A binder for this site on the aminoglycoside N(6')-acetyltransferase from Francisellaceae has to reconcile two kinds of chemistry. Aromatic and aliphatic side chains from a helix and neighbouring strands offer a nonpolar surface, but lysines and glutamates lie among them, and covering those charges without supplying partners is generally costly.

The target sequence is: MIKLEKFTESNISDLLSELEGYDIRFLYQFGGINCQFPLDYLQIKQTMDNKLNLLFNVVNDEGKSIGHCQIIRLDQVNKKASIGRLLIYEQYRAKGFGKLMIKKLLEFAKSIGLKNITLRVFDFNSSAIKCYETIGFEKTIEEYIDIPSLKEKWKIISMEIEI

The starting design, an 82-residue minibinder, is: SLYEKYAEIAKNRGDLSDKERLVLLSAASSAYLKEFGLDFSKASKENKITFLKGIFGVDDESLKYFDENYDEVISEFKKKFN

This is the structural model for those sequences.
């Protein structure tokens, strides 16, 4: 069992500590291609302060913080948003919490009147793509983006679900 | 937090009527959504039911009562908590 709580300033250090051990490829998946590496307090705070973003702390039955997730680019007029920065902390993985977290996030989105939810995922993250498809997301657009710091091109897949 | 207090009372108090329990869960929902700058009272009945089920794990019997007694529950919620 998990719950979604409002992510607060007191949660930032835990999130940053968790991210410290990840390689740059994961960090681009988490933070997006426009983040400055390493992610820091100010970047997270700026995300929190944007009123079109809803940030959640994921907690287990014991009240332990086990993950993070976001609704971003909230558009109440068109009843749309995206989800992103979906993370289950390493010690809590492989227990189905990732899928459950996404389902709860979609239930929240539906409960506030949203009708269409999108996400982006890099093509090499096949396990995440399979998880999203199992939930009911469908692929829409594929595009290539440059990763200048790595001198690579990555394919990003947009997916969407009607809720 | 305020929403946690209301939810715990609604869950743990055995002496609450169905109406009292759902009024308190509506208050918990309102407090939760206010942390995001959102207004539970403005949501449709269907969206309120989705919220109660998804966020607070309200069972189907209680959700049926909420659906069937919506105006009464919401009126009392607004009187006591909004």
């Amino acid at each position: 069992m998990i719950k979604l709580e409002k992510f607060t300033e007191s949660n930032i250090s835990d999130l940053l500590s968790e991210l410290e051990g990840y390689d740059i490829r994961f960090l681009y998946q988490f933070g997006g291609i426009n983040c400055q590496f390493p992610l820091d307090y100010l970047q997270i705070k700026q995300t929190m302060d944007n009123k079109l973003n809803l940030l959640f702390n994921v907690v287990n039955d014991e009240g332990k913080s086990i993950g993070h997730c976001q609704i971003i680019r909230l558009d109440q007029v068109n009843k749309k948003a995206s989800i992103g920065r979906l993370l289950i902390y390493e010690q809590y993985r492989a227990k189905g919490f990732g899928k459950l977290m996404i389902k709860k996030l979609l239930e929240f989105a539906k409960s506030i009147g949203l009708k269409n939810i999108t996400l982006r995922v890099f093509d090499f993250n096949s396990s995440a793509i399979k998880c999203y498809e199992t939930i009911g997301f469908e692929k829409t657009i594929e595009e290539y983006i440059d990763i200048p710091s790595l001198k690579e091109k990555w394919k990003i897949i947009s997916m969407e679900i009607e809720i | 937090s305020l929403y946690e207090k209301y939810a715990e009372i609604a869950k743990n108090r055995g002496d609450l009527s169905d109406k009292e329990r759902l009024v308190l869960l509506s208050a918990a929902s309102s407090a939760y959504l206010k942390e995001f700058g959102l207004d539970f009272s403005k949501a449709s009945k269907e969206n309120k039911i989705t919220f109660l089920k998804g966020i607070f794990g309200v069972d189907d019997e209680s959700l049926k009562y909420f659906d069937e007694n919506y105006d009464e529950v919401i009126s009392e919620f607004k009187k006591k908590f909004n």

Every structure and binding outcome described here is computed, and none has been measured. In the starting model, Y32, L33 and F36 of the binder's second helix and F51 and I55 of its third gather around target F108, while loop residue L38 rests on target I112. Each variant is made from the incumbent, the best design up to that point, and is compared with it.

The first variant combines E4→L, Y32→F, T50→I and F51→L, and is predicted to be beneficial. In the first helix, leucine removes a negative charge that lay close to target E5. F32 gives up the tyrosine's hydrogen bond to the backbone of target L4, but now lies against target E5 and F56 as well as F108. I50 and L51 keep their predecessors' partners on the target helix, and binder Y3 and E35 gain, respectively, a hydrogen bond and a salt bridge to target K6. Less repulsion and better nonpolar packing are plausible causes, though no single replacement can be credited. All four are carried forward.

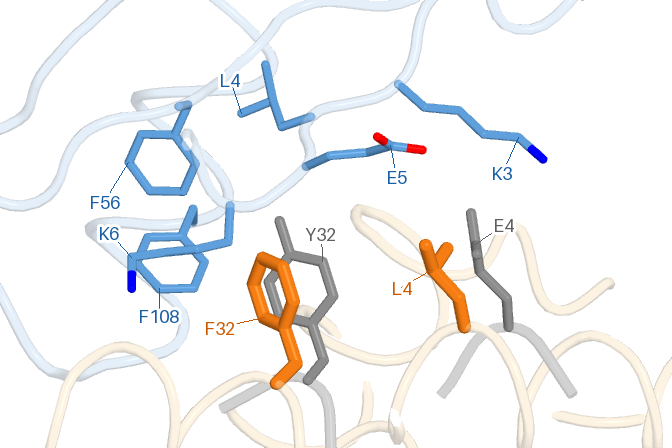
Y32→F and E4→L near target L4, E5, F56 and F108, with old side chains in gray, new ones in orange and target residues in blue. Dashes in these pictures mark polar contacts in a single prediction; the description keeps to bonds found in a majority of the models.

Pairing F36→Y with L51→V is predicted to be strongly deleterious. In the incumbent, F36 lies against target K6, L54 and F56, and L51 against F108 and S111; the variant cannot be placed on the target with confidence. An added hydroxyl may be hard to accommodate, or the shorter valine may leave a gap.

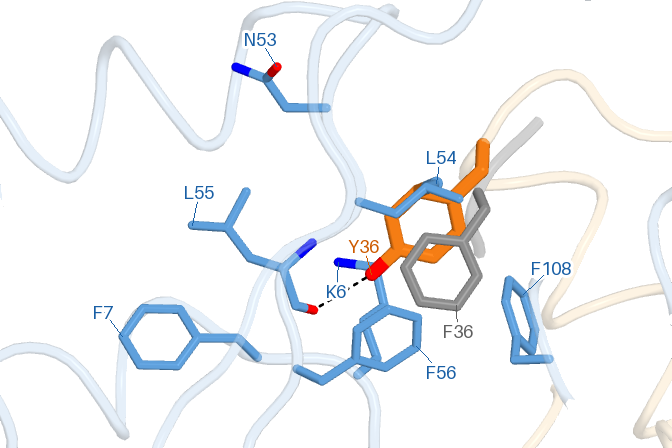
F36→Y beside target K6, L54, F56 and F108.

A43→L, in the loop before the third helix, comes out ahead in the prediction. Alanine and leucine both only graze target S111, so the contacts do not explain the gain. The larger side chain might fill space at the rim or steady the loop. L43 joins the incumbent.

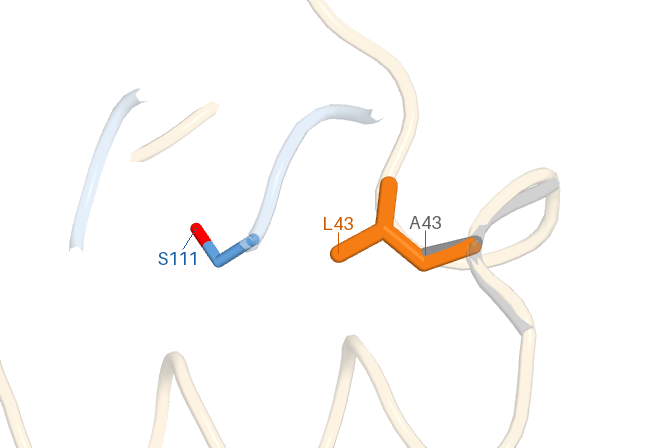
A43→L next to target S111.

The charge reversal K5→E, in the binder's first helix, is predicted to be neutral. Neither side chain makes lasting contact with the target, which probably explains why the sign of the charge matters so little. Lysine is retained.

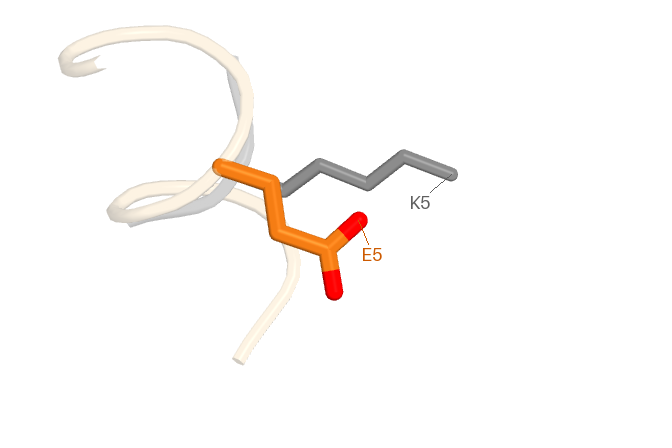
K5→E, with no target residue close enough to be drawn.

With F32→I, F36→Y, I50→Q and L51→Q together, the design underperforms severely in silico and has no reliable binding geometry. The original residues cover much of the site, from target E5, K6 and F56 on the strands to F108 and S111 on the helix. Removing a ring and putting polar groups at three nonpolar positions probably undermines that cover, although the individual costs are unknown.

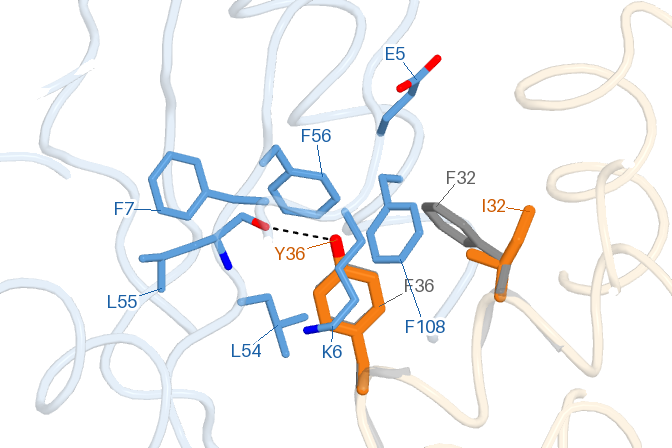
F36→Y and F32→I among target E5, K6, L54, F56 and F108.

The variant carrying L4→I, F36→I, L38→I and N47→P falls far behind in the prediction. The binder shifts on the target: I36 keeps target L54 but loses K6 and F56, reaching L74 and Q76 instead, while I38 adds Q76 to its contact with I112. Binder I4 meets target T8, and P47 stays on S111. The new contacts evidently do not compensate, perhaps because isoleucine cannot substitute for the ring at 36 or because proline disturbs the third helix.

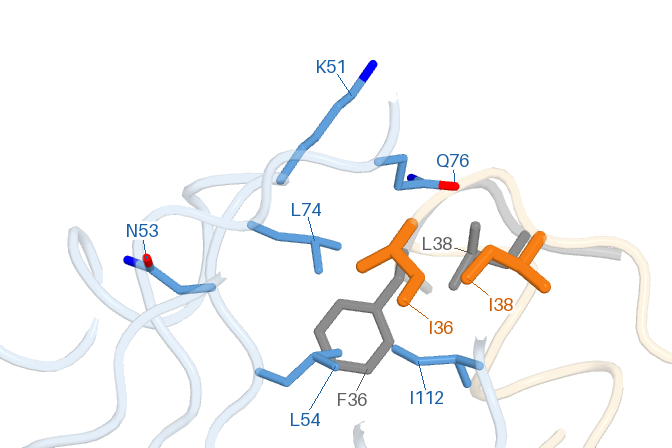
F36→I and L38→I near target L54, L74, Q76 and I112, with the old binder laid onto the new pose.

Replacing two glycines, G54→H late in the third helix and G57→D in the following loop, gives a variant that outperforms the incumbent in silico. G54 only brushed target K104 and E107, whereas H54 lies against E107 and makes a backbone hydrogen bond with K104. Position 57, previously without a stable partner, now forms salt bridges with target K3 and K104. A carboxylate suits this pair of lysines, but the gain belongs to the two replacements jointly, and both are kept.

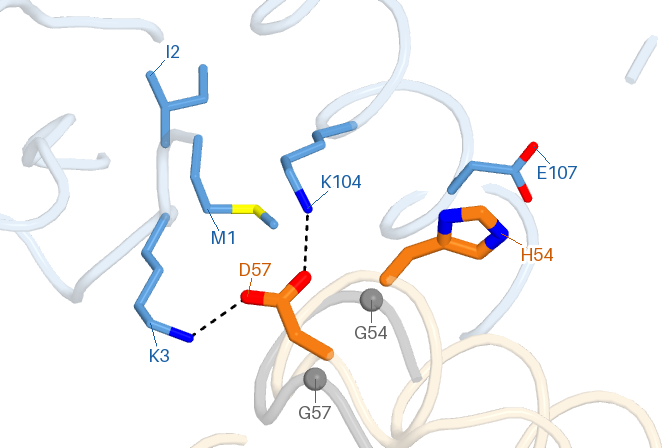
G54→H and G57→D beside target K3, K104 and E107.

H54→W is predicted to be deleterious. Tryptophan retains a hydrogen bond to target K104 and the contact with E107, and extends to target L4 and F108. Across the interface, however, binder Y3 leaves target K6 and binder L4 leaves target E5. The bulky indole may alter how the binder sits, though the contacts alone do not establish the cause. Histidine stays.

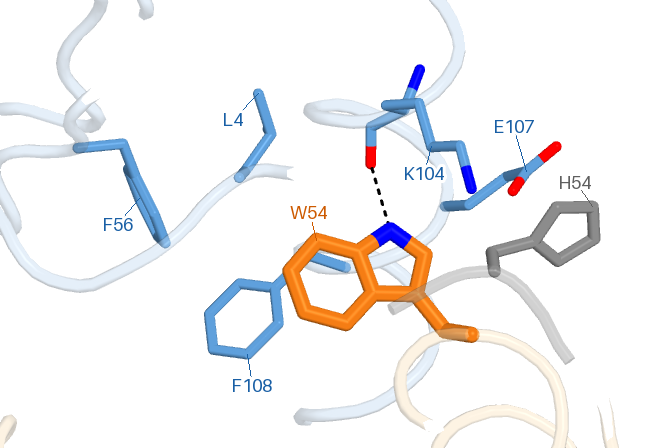
H54→W among target L4, K104, E107 and F108.

F32→I together with D57→V comes out far behind, and the prediction yields no trustworthy complex. The pair removes both the ring that lay on target E5, F56 and F108 and the carboxylate that engaged K3 and K104. Either loss could matter, but earlier incumbents bound in the model without D57, which directs suspicion toward position 32 or a poor fit of valine in the loop.

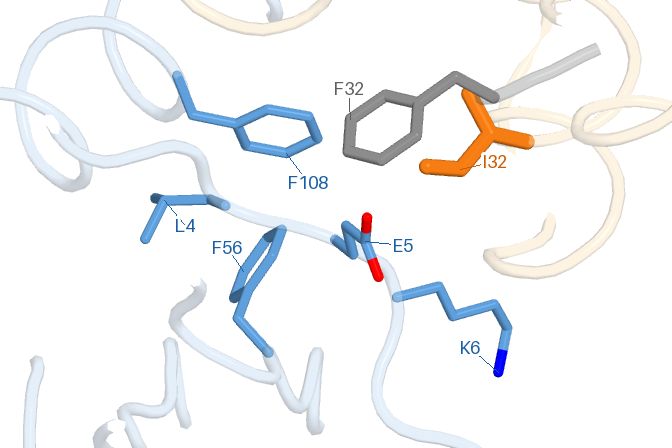
F32→I near target E5, F56 and F108.

Y3→S, in the first helix, leaves the prediction essentially unchanged. Tyrosine lay against target K6 and hydrogen-bonded to its backbone, while serine has no persistent partner. The salt bridge from binder E35 to K6 and the contact of binder L4 with target E5 also disappear. These peripheral interactions therefore seem dispensable, and their loss is a weak explanation for the H54→W result. The incumbent keeps Y3.

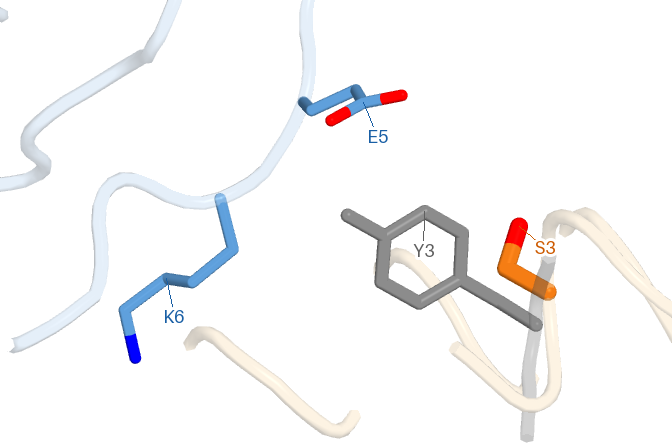
Y3→S beside target E5 and K6.

Two replacements in the second helix, F32→V and E35→D, are predicted to be highly deleterious. Valine makes none of the ring's contacts with target E5, F56 and F108. Aspartate still touches target K6, but without the salt bridge or backbone hydrogen bond of E35. Since Y3→S lost that salt bridge at no evident cost, the vacated space at 32 is the likelier cause.

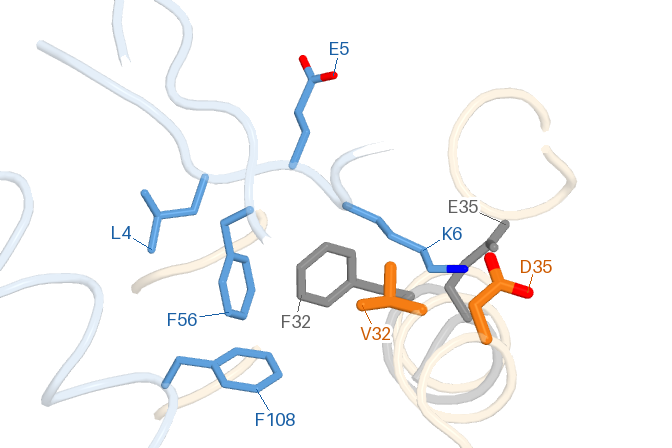
F32→V and E35→D facing target E5, K6, F56 and F108.

The combination of F32→W and F56→W also underperforms by a wide margin in silico. W32 keeps the phenylalanine's partners and adds target K6, but binder E35 loses its backbone hydrogen bond to K6 and binder L43 leaves S111. At the end of the third helix, binder position 56 goes from a marginal contact with target K3 to no regular contact. The indole at 32 may be too large, or that at 56 may disturb the binder's own packing.

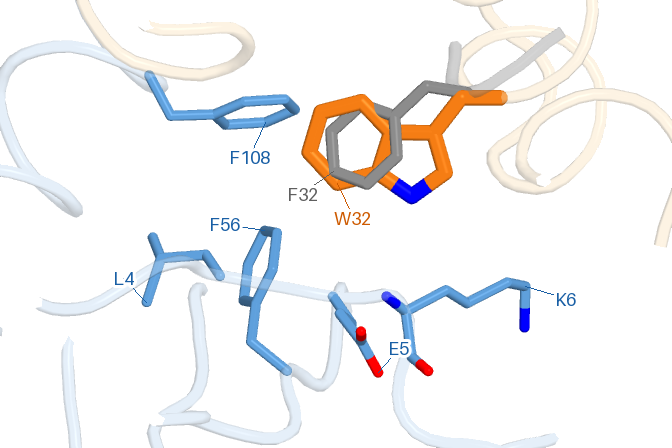
F32→W against target E5, K6, F56 and F108.

N47→H, early in the third helix, comes out level with the incumbent in the prediction. Both residues rest against target S111, suggesting that this position accepts polar side chains of somewhat different shape. Asparagine is retained.

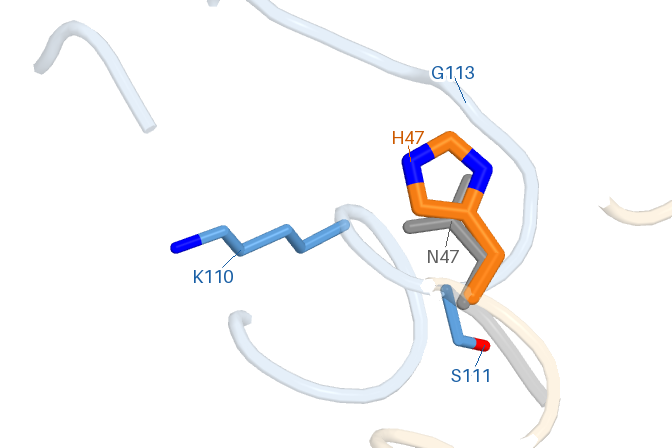
N47→H near target K110, S111 and G113.

For L33→D with V73→T, the predicted effect is strongly deleterious. L33, in the second helix, lay against target F108, which aspartate scarcely reaches, and binder L38 now contacts that ring. Position 73, in the fourth helix, stays clear of the target throughout. A charge beside a nonpolar surface is the more obvious liability, although threonine could also weaken the binder's fold.

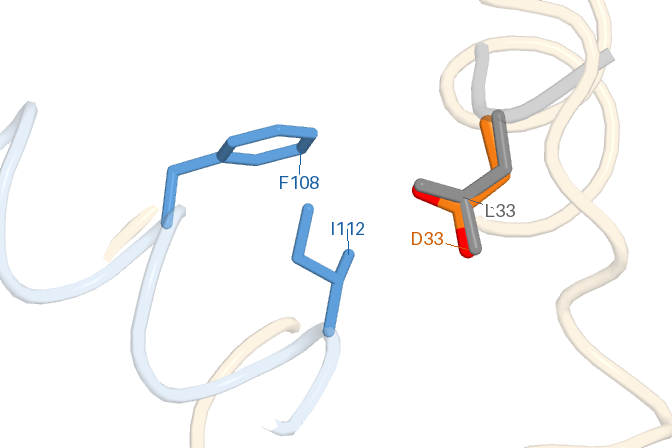
L33→D near target F108 and I112.

Y3→R combined with N47→D finishes far behind in the prediction. Arginine exchanges the tyrosine's contacts with target K6 for a salt bridge to target E5, and D47 remains on S111, although binder L43 loses that residue. Both positions tolerated an uncharged substitute, so the new charges are suspect. In particular, a carboxylate may be unfavourable near the C-terminal end of the target helix, but the contacts do not settle the matter.

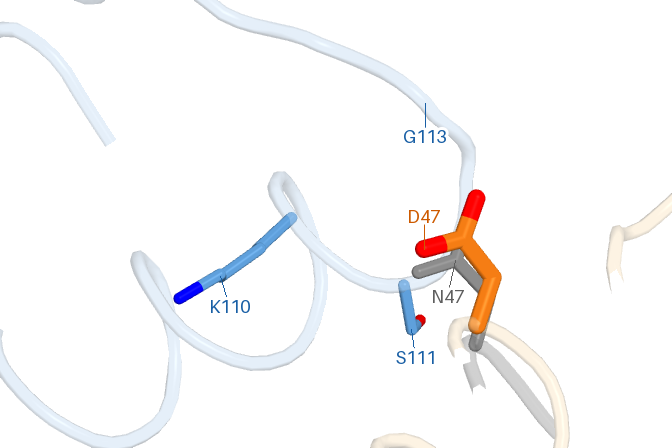
N47→D beside target K110, S111 and G113.

A variant with L43→Y, N47→T, I50→S and H54→V is predicted to be severely deleterious, and no dependable binding mode emerges. In the incumbent, these residues line the target helix, with L43 and N47 on S111, I50 on E107, K110 and S111, and H54 on K104 and E107. Smaller side chains at 50 and 54 plausibly thin this contact, and the other two replacements may contribute.

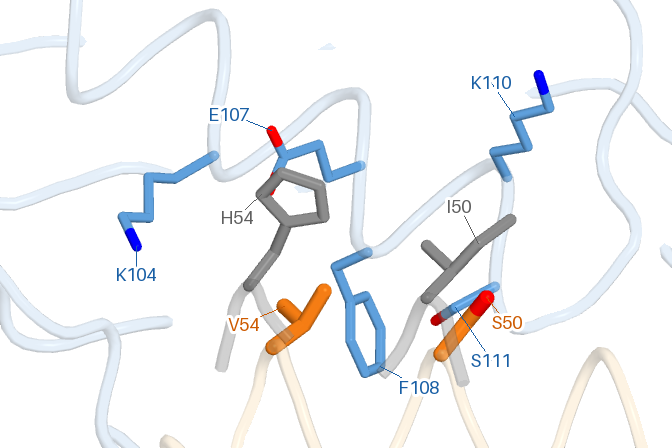
H54→V and I50→S along target K104, E107, K110 and S111.

Y3→L, F36→N, I50→T and L51→Q together underperform greatly in silico. The binder is displaced, with N36 leaving target K6 and F56 and hydrogen-bonding to the backbone of target K51 and N53. L3 still touches target K6, T50 keeps only S111, and Q51 gains a hydrogen bond to S111, while binder L33 loses F108. The added hydrogen bonds apparently cannot make up for the lost nonpolar packing.

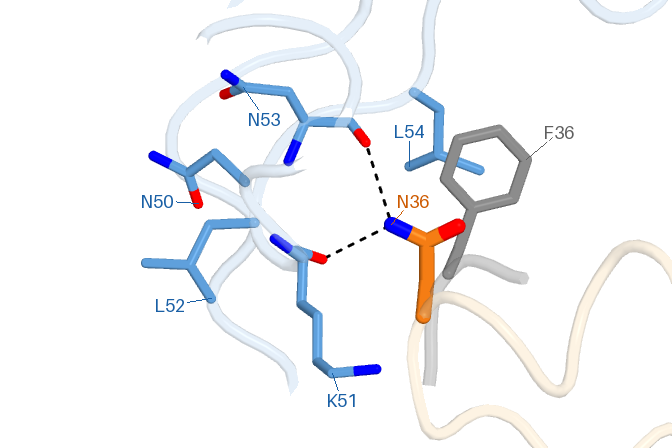
F36→N near target K51, N53 and L54, with the old binder laid onto the new pose.

The best design overall carries E4→L, Y32→F, A43→L, T50→I, F51→L, G54→H and G57→D. It comes out far ahead of the starting design in the prediction, and its interface is modelled with confidence.

Its sequence is: SLYLKYAEIAKNRGDLSDKERLVLLSAASSAFLKEFGLDFSKLSKENKIILLKHIFDVDDESLKYFDENYDEVISEFKKKFN

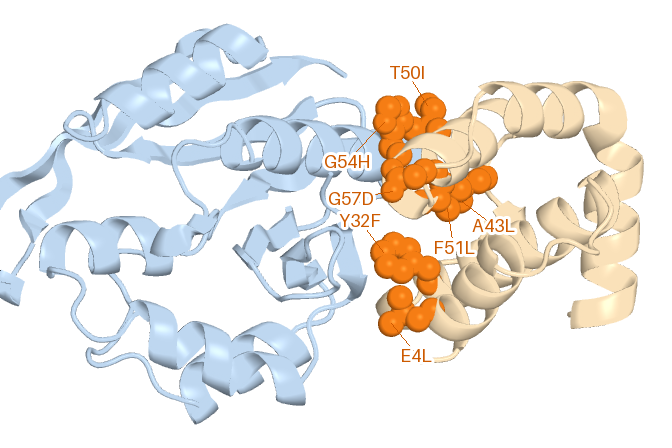
The whole final complex, with the target in pale blue, the binder in pale orange and side chains that differ from the start as orange spheres.

The predictions favor a binder that covers target L54, F56 and F108 with closely fitted nonpolar side chains: phenylalanine at binder positions 32 and 36, and aliphatic residues at 33, 51 and 55. Every variant that replaces F32 or F36 falls far behind, although each contains other replacements too. Along the target helix, the preferred binder residues are L38 against I112, L43 beside S111, and I50 across E107, K110 and S111.

At the margins, the predictions favor histidine at 54 together with aspartate at 57, facing target E107, K104 and K3, and a design without a negative charge at binder position 4, next to target E5. Binder positions 3, 5 and 47 each tolerate a substitute, though adding charges at both 3 and 47 is disfavoured. The changes to avoid are tryptophan at 54 and combinations that shrink, enlarge or add polarity to the nonpolar centre, even when they create new contacts.